# Nanobody variants against a Micrococcaceae biotin attachment protein

The target was a biotin attachment protein from Micrococcaceae, or possibly one domain of it. Its modelled site comprised β-strands, including one at the N-terminus, and neighbouring loops.

Target sequence: MAEISFPLPDLGEGLIEATVLEWLVAEGEQIERNHPLVEVETTKSAVELPSPQAGKVVKIYGGPGDIIKVGEPLIVFEVPDDTAGIVGTVPKEEAPKRRVRLTAALDDED

Starting nanobody (VHH): EVQLVESGGGLVQPGRSLTLSCAASGFTSDNYWMGWYRQAPGKQRELVAAIEDILILIADSVKGRFTISRDNAKNSIYLQMNSLRPEDTALYYCALIFGDFGGGIEDDDIYWGQGTQVTVSS

Predicted complex (target, then binder):
Amino acid sequence: MAEISFPLPDLGEGLIEATVLEWLVAEGEQIERNHPLVEVETTKSAVELPSPQAGKVVKIYGGPGDIIKVGEPLIVFEVPDDTAGIVGTVPKEEAPKRRVRLTAALDDED
Amino acid sequence: EVQLVESGGGLVQPGRSLTLSCAASGFTSDNYWMGWYRQAPGKQRELVAAIEDILILIADSVKGRFTISRDNAKNSIYLQMNSLRPEDTALYYCALIFGDFGGGIEDDDIYWGQGTQVTVSS
Repeated sequence: MAEISFPLPDLGEGLIEATVLEWLVAEGEQIERNHPLVEVETTKSAVELPSPQAGKVVKIYGGPGDIIKVGEPLIVFEVPDDTAGIVGTVPKEEAPKRRVRLTAALDDED
Repeated sequence: EVQLVESGGGLVQPGRSLTLSCAASGFTSDNYWMGWYRQAPGKQRELVAAIEDILILIADSVKGRFTISRDNAKNSIYLQMNSLRPEDTALYYCALIFGDFGGGIEDDDIYWGQGTQVTVSS
């Protein structure tokens, strides 16, 4: 398992902080990309922040009324590291095929 | 073409530090992760750390000891490895990943570097 840390993103227009209004998820909850995480209030408006990734919520920073600055930790997800199955099928050998596959995929220029 | 140039591996004593670096080029996507996987002899390759813009992924086994950072201007990432242990001994691969870790990563979504060896030995 691995953890993804999501800090309060840049809200634009010189905004450097936001006040937590309401968390829309709870620790232990499995969520998908774009699932609503938290409503925060800025000097301009209330903003609902969506999840940038799928994952299980393992830590939430701040509660309603707390001020969080841009770049400070907001929420932490736990994700599976199932890419091991993609590359770890040969027990004692690094498969050149995967590296050759990466090279062959260079035709995807977009 | 996608190119990954990694460096910084070596032999170090337990408790010491090492910094890996990886520079990526030859692609134009805005939605990608860069990171490191590692593979010890006889074991499966495992994810160590990755970064996408402001998102940071760190494996539980190295949390608190390893830190990943990115230089957007150079399209490069760095893995700071502190308090190294013998179990950190592995071949460390830089990876460029187009996908969502929570939704699963497919073989076609990953580009691998050649690997840099890190050996932690008394």

All structures and changes in binding were computed, and none was measured experimentally. Residues were numbered sequentially along each chain, not by an antibody scheme. Every mutation was in the nanobody, and each mutant was made from and compared with the working design, the best variant up to that point. The starting design could not be placed reliably on the target.

## 1. Asp107 to Glu

Changing Asp107 to Glu in CDR3 left predicted affinity essentially unchanged. The mutation kept the negative charge and added one methylene group. Neither version had a dependable binding geometry, and the starting design was retained.

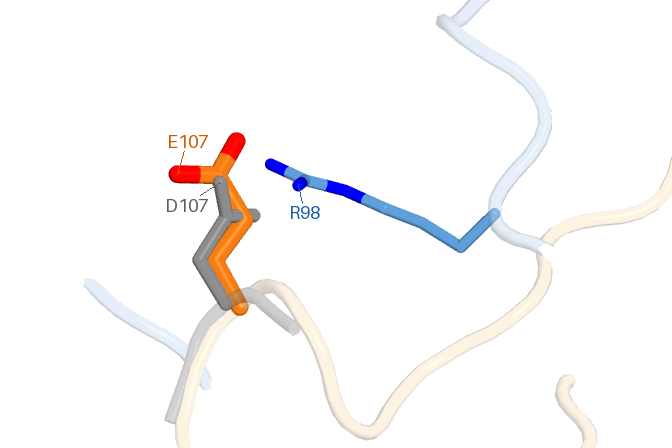
Asp107 to Glu with target Arg98, showing the old side chain in gray, the new one in orange and the target in blue. Only one of the repeated predictions is pictured each time, with dashes for its possible hydrogen bonds; only those that persist from model to model count as bonds in the text.

## 2. Gly102 to Val

Gly102 to Val, also in CDR3, ranked lower and was dropped. No trustworthy contacts were available to explain this, although a β-branched residue may have restricted a loop conformation that glycine allowed.

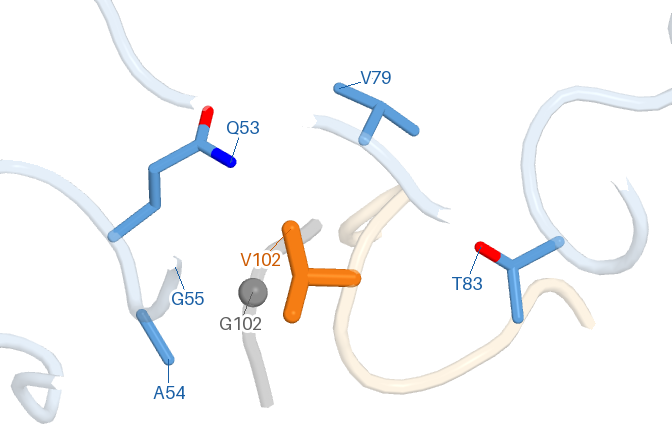
Gly102 to Val with target Gln53, Ala54, Gly55, Val79 and Thr83.

## 3. Ile58 to Leu

In CDR2, Ile58 to Leu was predicted to be tolerated, without benefit. Moving the branch point preserved size and hydrophobicity, and the nanobody's placement remained uncertain. Ile58 was kept.

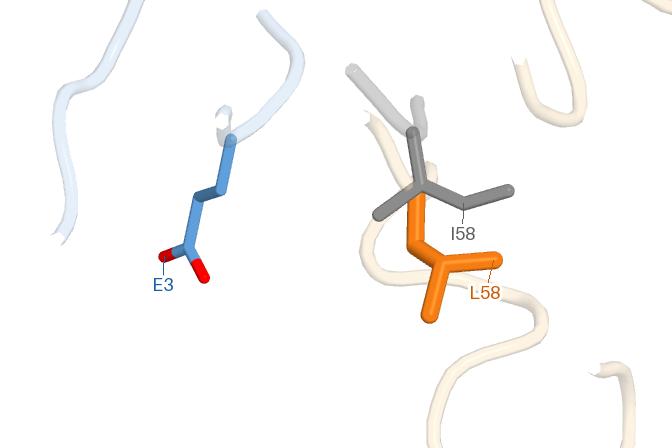
Ile58 to Leu with target Glu3.

## 4. Leu55 to Asn and Ile56 to Arg

The mutant combining Leu55 to Asn with Ile56 to Arg was inferior by the score and was set aside. Two hydrophobic CDR2 side chains became an amide and a long cation. Lost hydrophobic surface was a possible cause, but no reliable contacts supported this, and the two effects could not be separated.

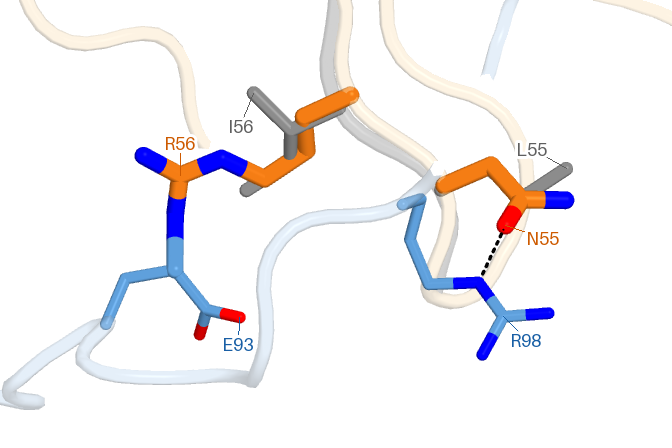
Leu55 to Asn and Ile56 to Arg with target Glu93 and Arg98.

## 5. Phe101 to Gly and Asp108 to Leu

With Phe101 to Gly and Asp108 to Leu, predicted affinity was lower. CDR3 lost both an aromatic ring and a negative charge, and either could have mattered. The binding geometry was still unresolved, and neither mutation was kept.

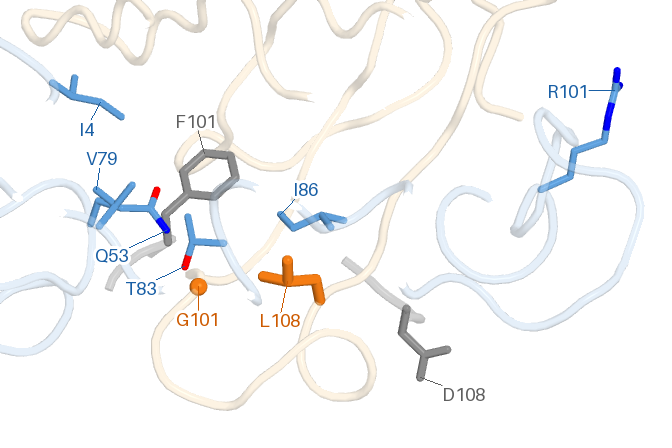
Phe101 to Gly and Asp108 to Leu with target Ile4, Gln53, Val79, Thr83, Ile86 and Arg101.

## 6. Ile56 to Thr

Ile56 to Thr was predicted to stabilize the complex greatly and entered the working design. Where the isoleucine version had no dependable placement, Thr56 formed a backbone-to-backbone hydrogen bond with Ser5 in the target's N-terminal strand.

That bond did not involve the side chain, so the benefit was probably indirect. Threonine retains the β-branching that suits an extended backbone but is smaller and more polar, which may have let CDR2 lie against the strand. Polarity alone was not clearly sufficient, since arginine here had ranked lower, albeit alongside a second mutation.

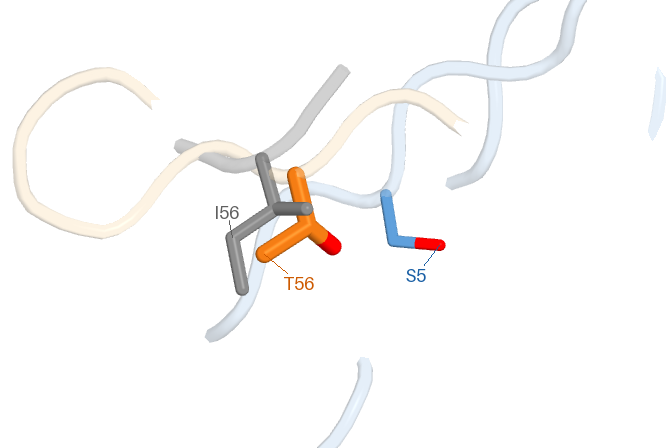
Ile56 to Thr with target Ser5.

## 7. Gly26 to Arg and Asp107 to Glu

Together, Gly26 to Arg and Asp107 to Glu ranked higher, and both were carried forward. Position 26 in CDR1 had no persistent target contact before or after. Asp107 had rested against target Ile86, whereas Glu107 lay against both Gly85 and Ile86 and shared a backbone hydrogen bond with target Ala84. Nanobody Ile110 lost its contact with Ile86.

A closer fit to this target loop may have contributed, but neither mutation could be credited individually. Asp107 to Glu alone had been neutral in the starting design.

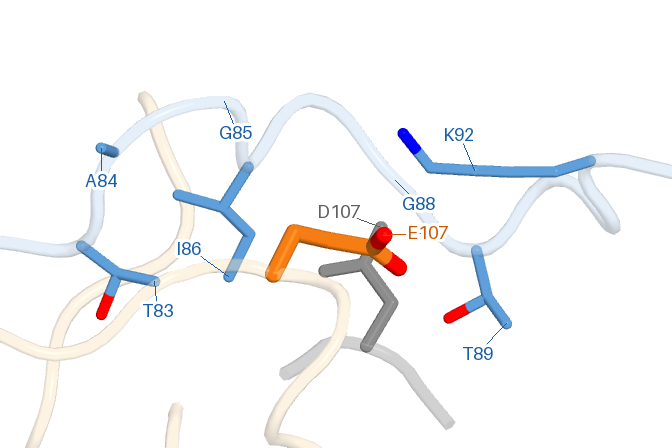
Asp107 to Glu with target Thr83, Ala84, Gly85, Ile86 and Lys92.

## 8. Phe101 to Trp and Gly102 to Met

Pairing Phe101 to Trp with Gly102 to Met was predicted to be severely damaging. Phe101 had packed against target Ile4 and Val79, while Gly102 had grazed target Gln53, Ala54, Val79 and Pro80. Enlarging both plausibly overfilled this space. The mutant had no reliable placement and was discarded.

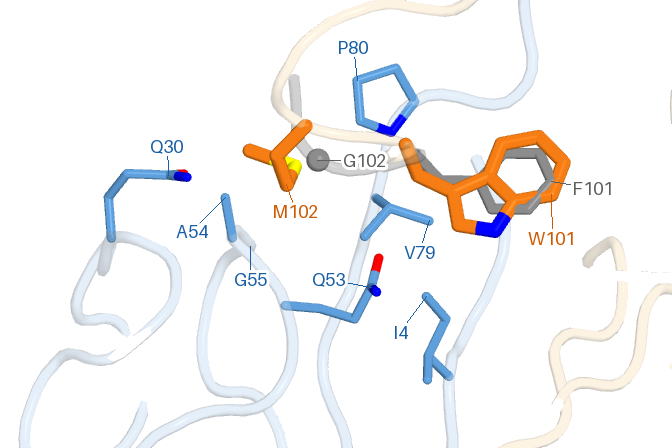
Phe101 to Trp and Gly102 to Met with target Ile4, Gln53, Ala54, Val79 and Pro80.

## 9. Glu106 to Asp and Glu107 to Asp

Glu106 to Asp with Glu107 to Asp ranked about level with the working design and was not adopted. Position 106 lost its light contact with target Thr83 and Ala84, and position 107 exchanged target Ala84, Gly85 and Ile86 for a marginal contact with Lys97.

The nanobody shifted, separating its Leu55 from target Gln53 and its Trp112 from target Ile86, and breaking the backbone bond from its Ile105 to target Ala84. New packing of nanobody Tyr111 against target Leu102 may have compensated, but the contacts did not readily explain the unchanged rank.

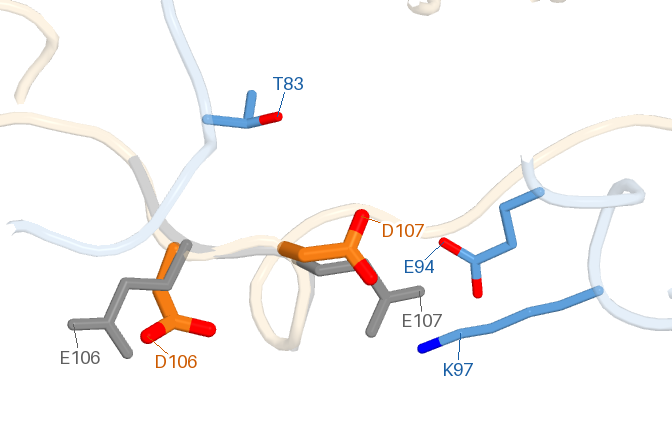
Glu106 to Asp and Glu107 to Asp with target Thr83, Glu94 and Lys97.

## 10. Gly102 to Phe and Ile110 to Tyr

Introducing Gly102 to Phe and Ile110 to Tyr made predicted affinity far lower, and neither was retained. Gly102 had lain close to target Ala54 and Val79, and Ile110 had only brushed target Thr83. The mutant's contacts were uncertain. A ring at 102 may have crowded the target, although Tyr110 could also have contributed.

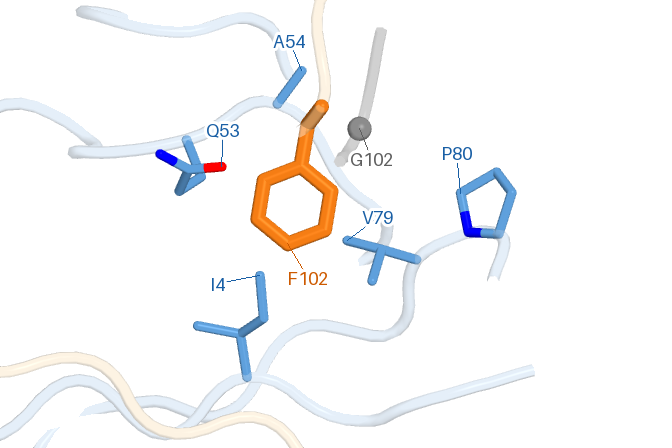
Gly102 to Phe with target Ile4, Gln53, Ala54, Val79 and Pro80.

## 11. Ile58 to Lys and Asp100 to Tyr

Ile58 to Lys plus Asp100 to Tyr was predicted to destabilize the complex strongly and was rejected. Ile58 had made a backbone hydrogen bond with target Glu3, and Asp100 had lightly contacted target Arg33, Gln53 and Ala54. No dependable geometry remained. Lysine may have supported strand pairing less well, or tyrosine may have fitted poorly in place of a small acid.

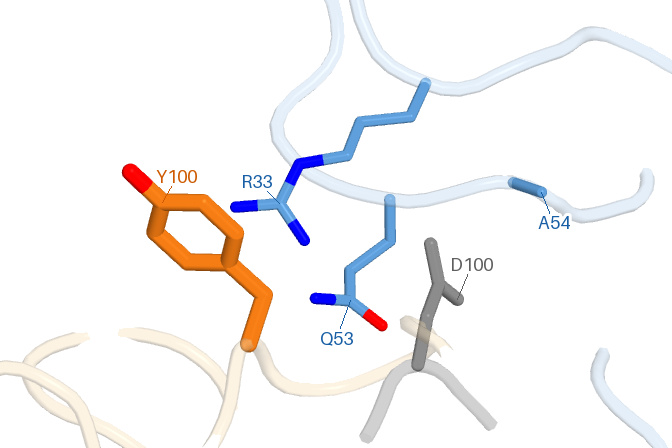
Asp100 to Tyr with target Arg33, Gln53 and Ala54.

## 12. Asp100 to Gly

On its own, Asp100 to Gly ranked far lower, so aspartate stayed. The mutant could not be positioned with confidence, an effect larger than the slight contacts of Asp100 would suggest. Its carboxylate may have complemented target Arg33, or glycine may have made CDR3 too flexible.

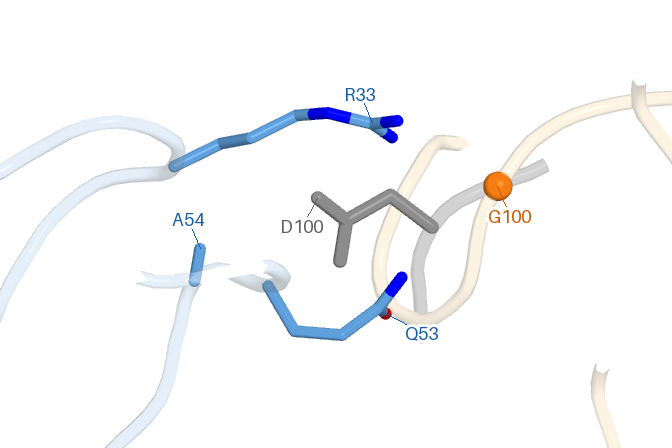
Asp100 to Gly with target Arg33, Gln53 and Ala54.

## 13. Glu106 to Asp

The single mutation Glu106 to Asp was predicted to be neutral, leaving the working design unchanged. Glutamate had skimmed target Thr83 and Ala84, while the shorter aspartate reached only Ala84 in a shifted complex. Side-chain length appeared to matter little between these two acids.

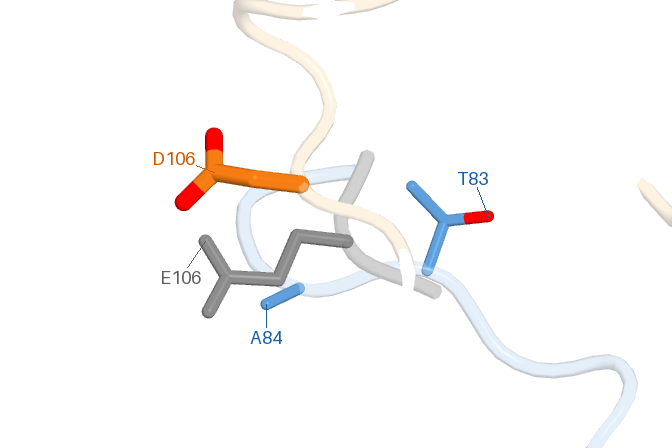
Glu106 to Asp with target Thr83 and Ala84.

## 14. Asp100 to Asn and Ile105 to His

The mutant carrying Asp100 to Asn and Ile105 to His was far inferior by the score and was dropped. Ile105 had packed against target Thr83 and bonded through its backbone to target Ala84, whereas the mutant had no reliable contacts. Asparagine removed a charge near target Arg33, and histidine replaced an aliphatic group with a polar ring. Either could have unsettled CDR3.

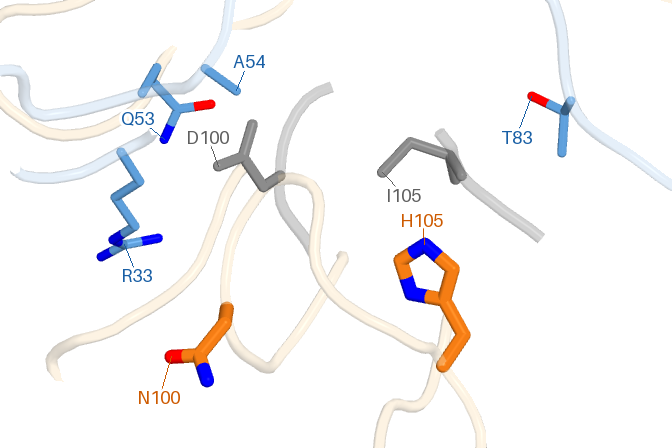
Asp100 to Asn and Ile105 to His with target Arg33, Gln53, Ala54 and Thr83.

## 15. Trp33 to Tyr

In CDR1, Trp33 to Tyr gave much lower predicted affinity and was not kept. Tryptophan had lain against target Ile4, whereas tyrosine hydrogen-bonded to target Gln53. The nanobody moved, and its Leu55 lost contact with Gln53. The new polar bond apparently could not replace packing by the larger indole ring.

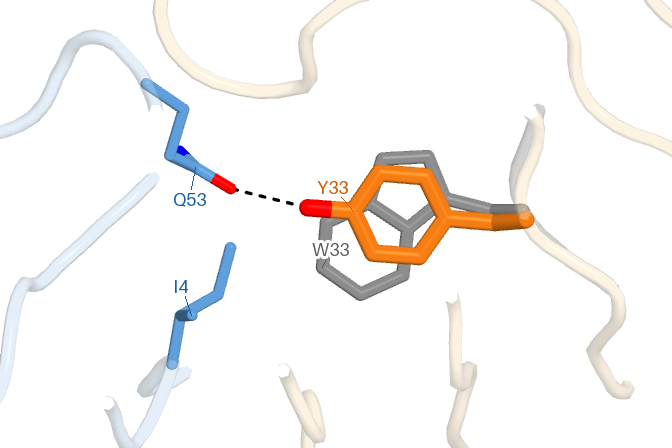
Trp33 to Tyr with target Ile4 and Gln53.

## 16. Trp33 to Thr

Trp33 to Thr was predicted to be highly damaging, and tryptophan was again retained. The binding geometry became uncertain, probably because threonine was too short to cover target Ile4. Both substitutions at this position pointed to a need for a broad hydrophobic surface.

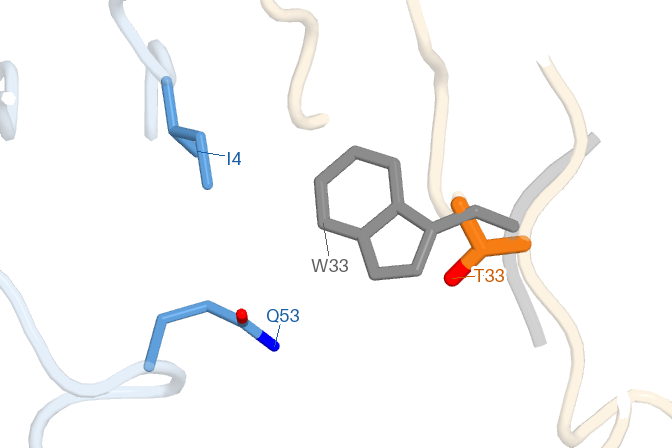
Trp33 to Thr with target Ile4 and Gln53.

## 17. Gly102 to Leu

Gly102 to Leu ranked far lower and was discarded. The glancing contacts of glycine with target Gln53, Ala54, Val79 and Pro80 gave way to an unreliable placement. Valine and leucine had each ranked lower alone, as had methionine and phenylalanine in pairs, suggesting either little room for a side chain or a backbone conformation suited to glycine.

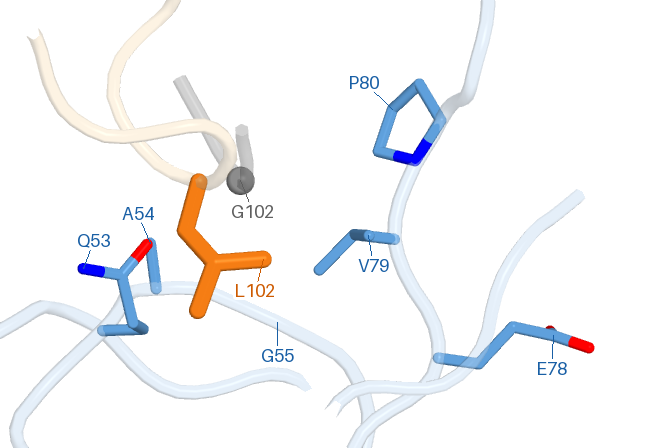
Gly102 to Leu with target Gln53, Ala54, Gly55, Glu78, Val79 and Pro80.

## Final design and predicted preferences of the target

Mutant 7 was the best overall, carrying Gly26 to Arg, Ile56 to Thr and Asp107 to Glu. It ranked far above the start, and its interface was predicted with confidence.

Final sequence: EVQLVESGGGLVQPGRSLTLSCAASRFTSDNYWMGWYRQAPGKQRELVAAIEDILTLIADSVKGRFTISRDNAKNSIYLQMNSLRPEDTALYYCALIFGDFGGGIEEDDIYWGQGTQVTVSS

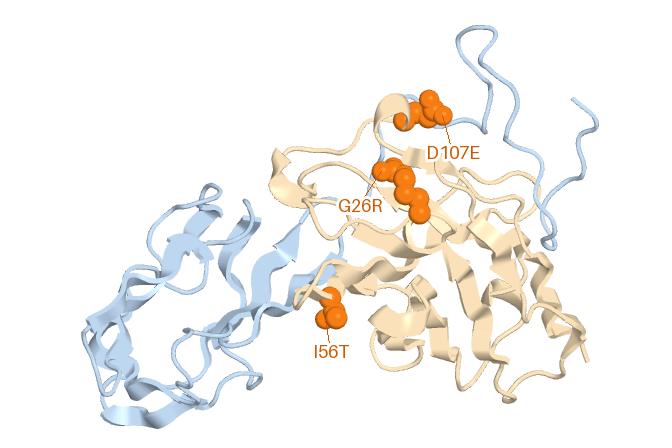
The final complex, with the target in pale blue, the nanobody in pale orange and side chains that differ from the start as orange spheres.

The predictions favored backbone pairing along the target's N-terminus, with nanobody Thr56, Ile58 and Asp60 bonded to target Ser5, Glu3 and Met1, respectively. Nanobody Lys63 formed a salt bridge with Glu3, although Asp60 lay near the like charges of target Glu3 and Glu78. Hydrophobic side chains flanked this pairing: nanobody Trp33, Leu55, Leu57 and Phe101 converged on target Ile4, and nanobody Ile54 met target Phe6, Pro7 and Pro9.

The target loop from Asp81 to Lys92 provided a second anchor. Its Ala84 bonded to the backbones of nanobody Ile105 and Glu107, its Ile86 lay against framework Tyr37, Arg45 and Trp112, and its Lys92 formed a salt bridge with nanobody Asp108.

Overall, the predictions favored a binder with threonine at 56, tryptophan at 33, aspartate at 100 and glycine at 102, and accepted either acid at 106 and 107. Hydrophobic residues at 55, 58, 101 and 105 also appeared preferable, though the losses there came only from paired mutations. The changes most clearly disfavored were shrinking Trp33, removing the Asp100 side chain and adding bulk at Gly102.